User: The target is Activator of Hsp90 ATPase homologue 1/2-like C-terminal domain-containing protein.

Target sequence: MSRTIQHTFFIPQPPEVVWEYLTDSELLSQWLMKNSFKPKLGYEFQFHTKPMPKVGFDGIVYCKVIELNKPHKLSYTWVGGMPGKKPNLDSVVTWTLKAIEGGTELYLEHAGFRGVKNLIGYLAMNSGWKKIGKRIQELIENQSHGNSAT

Starting nanobody, numbered sequentially: QVQLQESGGGLVMTGGSLRLSCAVSGRTFSIYIRAWFRQAPGKEREFVSGMVIDDGDSYSADSVKDRFTISRDKTKNTVYLQMNSLKPEDTAVYYCAALQDPDPAEYFFHEGNLYWGQGTQVTVSS

Model: All structures and binding effects here are computed predictions, not laboratory measurements.

User: Is the nanobody likely to gain or lose affinity with A105→R and H110→Y in CDR3?

Model: Likely neither, so the starting design remains the current lead. Position 105 still only grazes target T49, while 110 trades a faint contact with target M52 for equally faint ones with G121 and A124.

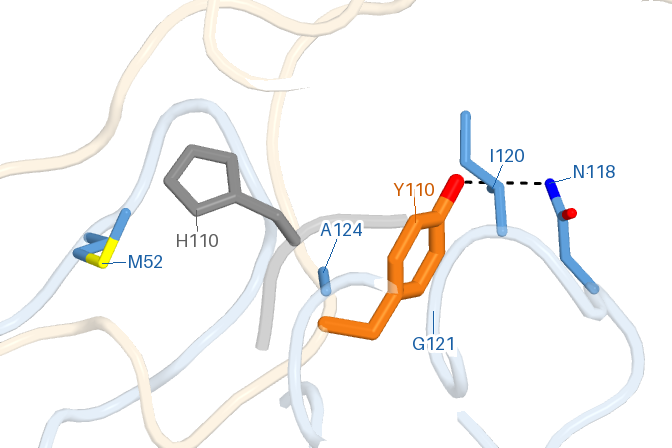
H110→Y near target M52, G121 and A124, with the old side chain gray, the new orange and the target blue. In every panel, a dashed line is a polar contact in that particular model; only those that persist from model to model count as bonds in the text.

User: Do L99→V, A105→I and Y107→S in CDR3 leave affinity intact?

Model: Predicted affinity actually rises, making this the current lead. I105 reaches target L32, M33, T49 and I132, a mostly hydrophobic patch that plausibly suits isoleucine. Position 107 gives up target G128 and K131 to hydrogen-bond with A124's backbone, while 99 stays peripheral. No mutation can be credited alone.

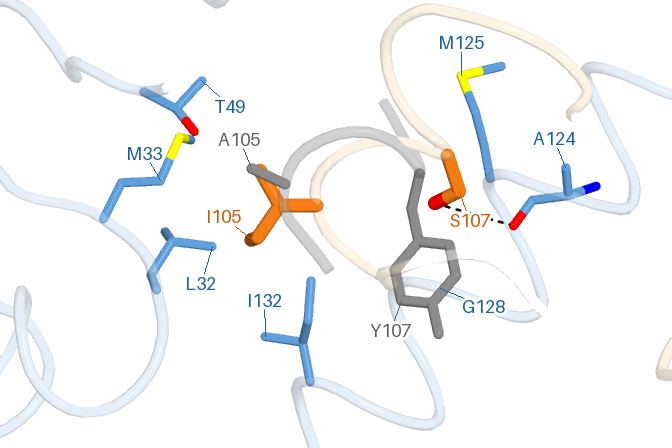
Y107→S and A105→I near target L32, M33, A124 and I132.

User: Would I33→F in CDR1, with P104→Q and F109→L, be preferred over the current lead?

Model: No, it is predicted to bind far worse, with no reliable placement on the target. In the lead, I33 meets target L123 and A124, P104 meets G128, K131, I132 and R135, and F109 meets M52, F57 and V61. Disturbing these patches together may be too much.

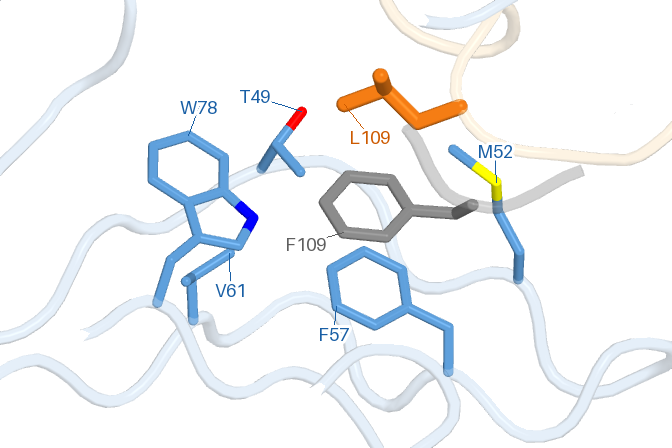
F109→L, overlaid on the earlier pose, near target M52, F57 and V61.

User: I'm considering ordering Y32→F with F108→L. Does it bind better or worse?

Model: Better in the predictions, and it becomes the current lead. F32 keeps target A124 and S127 without the hydroxyl. L108 retains target M125, W129 and I132 and adds G128, leaving W78 to binder F109. Binder S107 gains a backbone hydrogen bond with target M125, so the smaller leucine may help the loop settle.

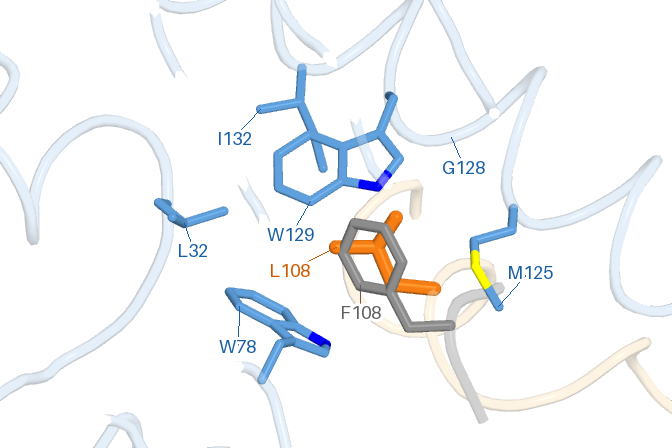
F108→L among target W78, M125, W129 and I132.

User: Is F32→N with P104→A likely to gain or lose affinity?

Model: Affinity probably holds, and the lead stays. N32 loses target A124 and only brushes S127, while A104 keeps target K131 and I132 but loses R135. The lost contacts appear dispensable here.

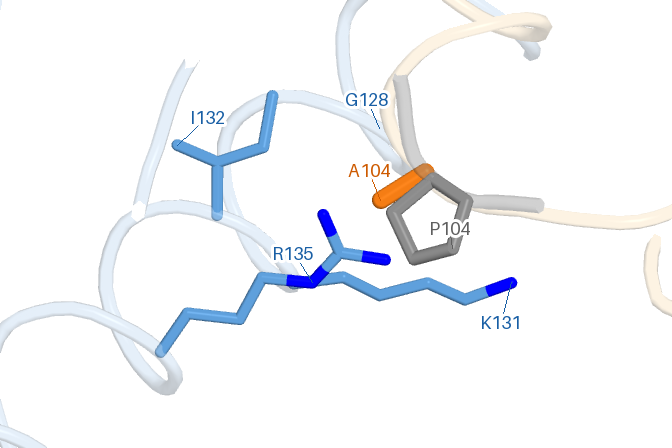
P104→A near target K131, I132 and R135.

User: Do P104→W and L108→T preserve affinity?

Model: No, predicted affinity drops. W104 takes over target M125, G128, W129 and I132 from position 108, whose threonine shifts toward G121 and A124. Binder I105 loses target L32 and I132, suggesting an unfavorable loop rearrangement.

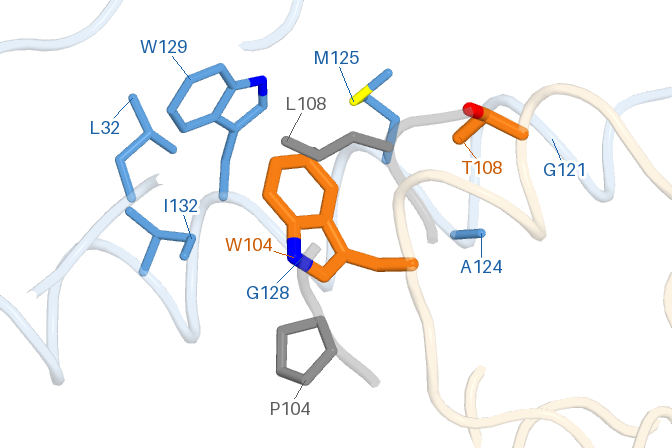
P104→W and L108→T near target M125, W129 and I132.

User: Would I33→Y, with Y59→I in CDR2, be preferred?

Model: No, the current lead is expected to bind better. Y33 swaps target A124 for I120, and I59 keeps target L119 but loses R3 and L123, perhaps lacking tyrosine's reach. Binder E106 also loses its salt bridge to target K50.

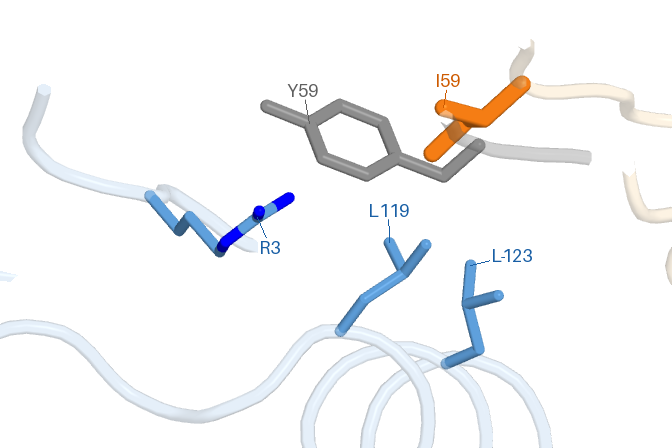
Y59→I near target R3, L119 and L123.

User: If I order I33→S with P104→D, is binding better or worse?

Model: Far worse by prediction, and no dependable complex emerges. Serine offers little to target L123 and A124, which I33 covers. Aspartate at 104 might suit target K131 and R135, but would also bring charge beside hydrophobic I132. Either mutation could be responsible.

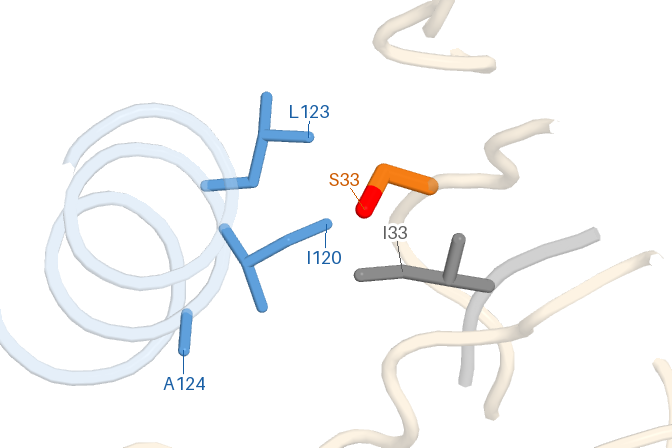
I33→S near target I120, L123 and A124.

User: How is affinity likely to change with E111→P and N113→A in CDR3?

Model: It probably holds, leaving the lead unchanged. Proline keeps glutamate's contact with target I120, and alanine gives up only a glancing touch on target K54.

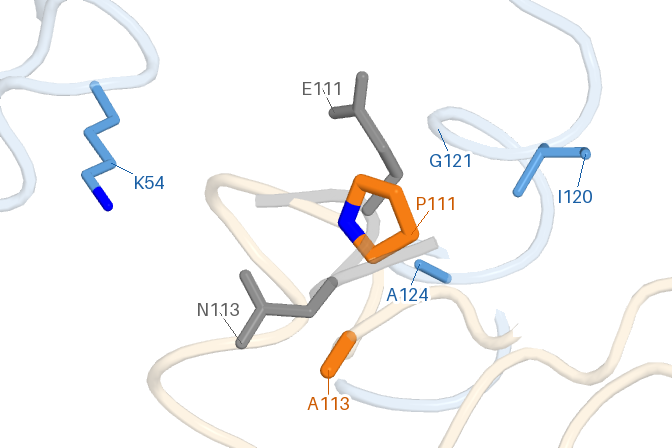
E111→P and N113→A near target K54 and I120.

User: Do P102→D and H110→G leave affinity intact?

Model: Modelled affinity increases, giving a new current lead. Position 102 makes no stable contact before or after, and 110 exchanges target M52 and V55 for light touches on G121, A124 and M125. The contacts don't explain the gain, though both mutations could loosen CDR3.

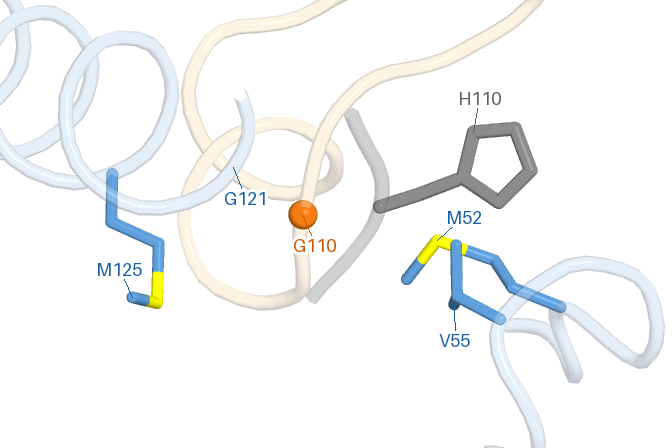
H110→G near target M52, V55, G121 and M125.

User: Would I33→F, Y59→L and E106→N be preferred over the current lead?

Model: No, predicted binding is far weaker. F33 keeps target L123 but loses I120 and A124. L59 cannot make tyrosine's hydrogen bond to target R3, and neutral N106 loses the salt bridge to target K50. These losses may add up.

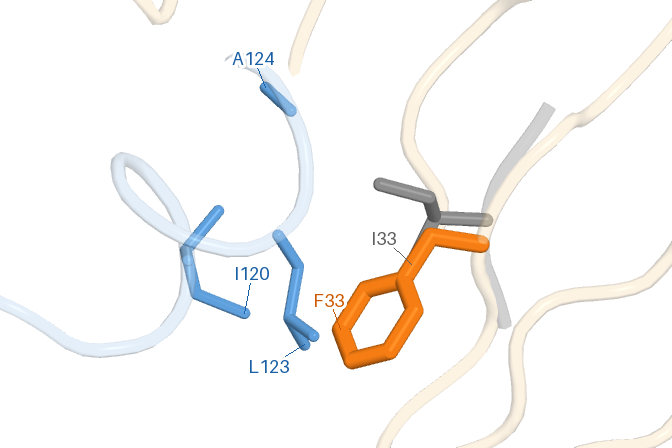
I33→F near target I120, L123 and A124.

User: Should I expect better or worse binding from D103→N, E106→D and G110→L?

Model: Worse, according to the predictions. N103 forfeits a salt bridge to target R135, although D106 preserves the one to K50. L110 only skims target V55, and binder V99 and E111 lose target I120, hinting that the loop shifts.

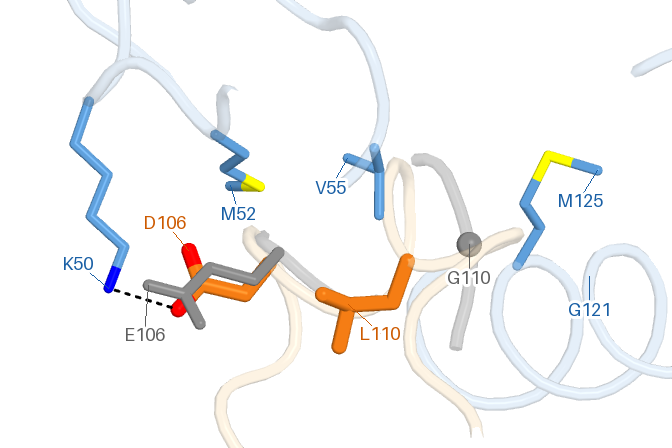
E106→D and G110→L near target K50, M52 and V55.

User: Are E111→V, G112→E and L114→D likely to gain or lose affinity?

Model: Likely to gain, and this becomes the current lead. V111 gives up a hydrogen bond to target N118 but rests against I120 and A124, plausibly a good hydrophobic match. E112 reaches target K54, which glycine did not, while 114 loses a faint touch on target I120. Binder D102 gains a salt bridge to target K131 as D103 loses its bridge to R135.

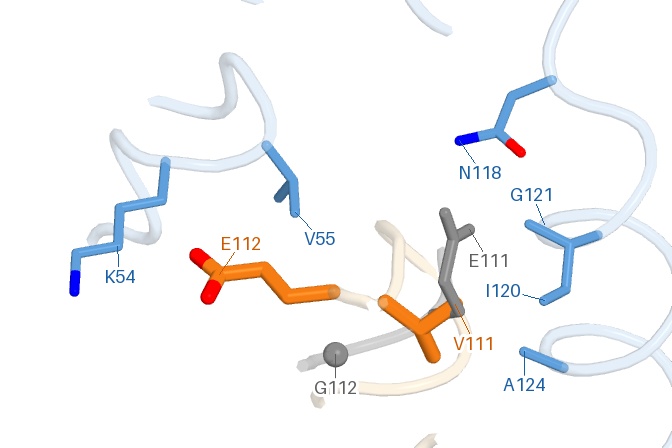
E111→V and G112→E near target K54, I120 and A124.

User: Does affinity stay intact with F32→W and E106→F?

Model: No, computed affinity falls. W32 keeps target A124 and S127, even hydrogen-bonding to the latter. F106 still touches target K50 and M52 but cannot form the salt bridge, which may be the greater cost. Binder S107 also loses its backbone bond with target M125.

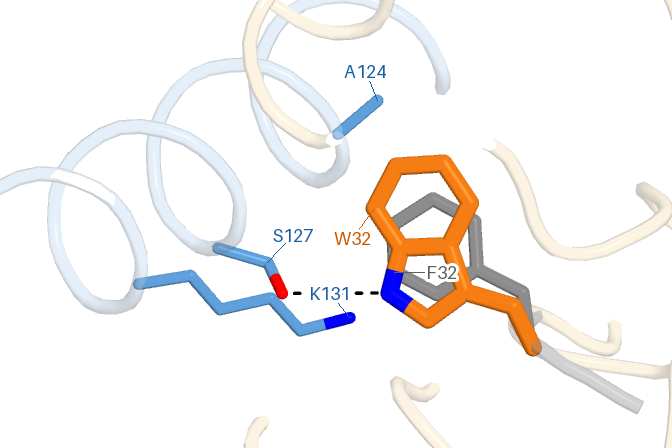
F32→W near target A124, S127 and K131.

User: Would F32→N, V111→P and E112→G be preferred?

Model: No, the predictions favor the current lead. N32 leaves target A124 and S127, P111 loses A124, and G112 loses K54. Asparagine and proline were tolerated earlier, so the cost may lie in undoing the newer contacts at 111 and 112.

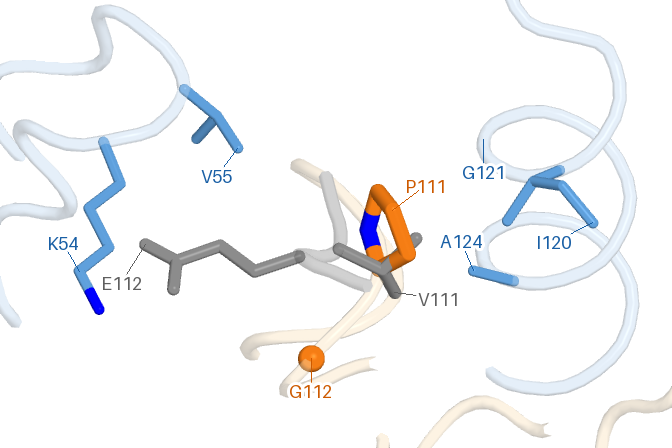
V111→P and E112→G near target K54, I120 and A124.

User: What about ordering A35→W in CDR1 with S107→R and F109→W: better or worse?

Model: Far worse in the modelling. W35 goes from alanine's light touch on target I120 to covering I120 and L123, which binder I33 loses, suggesting crowding. R107 leaves target A124 for S127, G128 and the like-charged K131. W109 keeps most of phenylalanine's pocket but loses target M33.

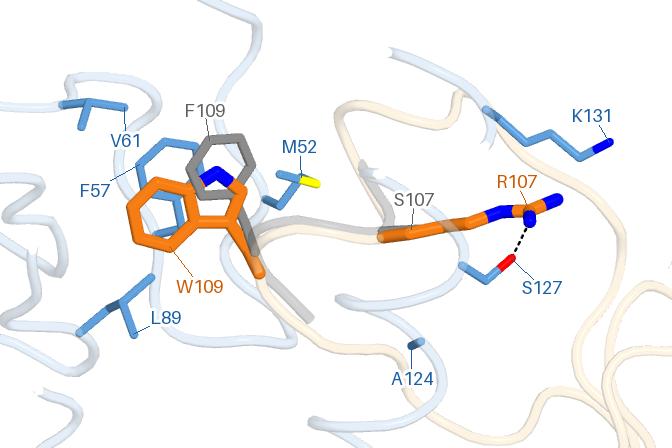
F109→W and S107→R near target M52, F57, S127 and K131.

User: Is I53→W in CDR2, with V111→P, likely to gain or lose affinity?

Model: Likely to lose a great deal. P111 keeps target A124 but loses I120, and binder E112 loses target K54. Neither residue at 53 steadily touches the target, so the contacts hardly explain so large a drop.

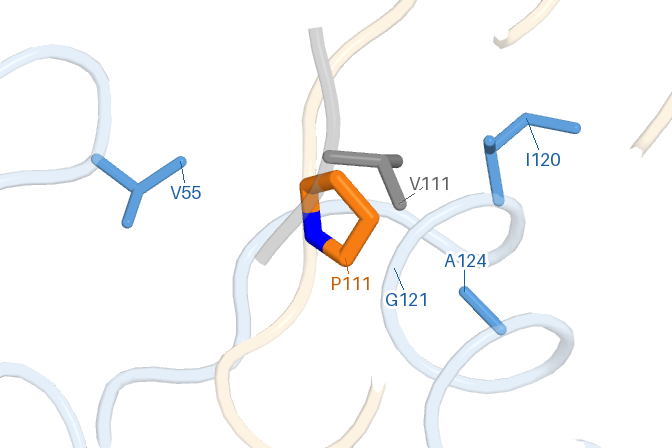
V111→P near target I120, G121 and A124.

User: Which design is best overall, and what does this target want?

Model: The best carries Y32→F, L99→V, P102→D, A105→I, Y107→S, F108→L, H110→G, E111→V, G112→E and L114→D. It is predicted to bind far better than the start, with a confidently modelled interface.

Final sequence: QVQLQESGGGLVMTGGSLRLSCAVSGRTFSIFIRAWFRQAPGKEREFVSGMVIDDGDSYSADSVKDRFTISRDKTKNTVYLQMNSLKPEDTAVYYCAAVQDDDPIESLFGVENDYWGQGTQVTVSS

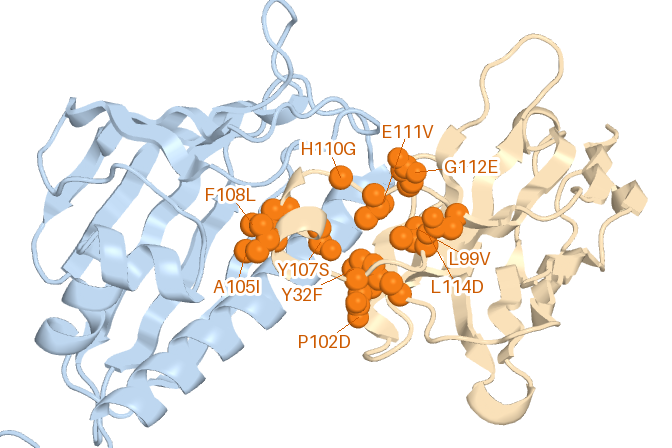
The final complex, with the target pale blue, the binder pale orange and changed side chains as orange spheres.

The predictions favor hydrophobic cover of the target helix around I120, L123 and A124, supplied by binder F32, I33, V52 and V111 with framework F37 and F47. In CDR3, they favor aliphatic I105 and L108 against target I132, and aromatic F109 in the pocket of target M33, M52, F57, V61, W78 and L89. Compact residues suit binder positions 104, 107 and 110.

Around this core, the favored design pairs acids with target lysines: D55 and D57 with K130, D102 with K131, and E106 with K50. Binder Y59 hydrogen-bonds to target R3.

The predictions disfavor replacing binder I33, Y59 or F109, neutralizing E106, and putting tryptophan at 35, 53 or 104. Every mutation comes with others, however, so these preferences are inferred from combinations.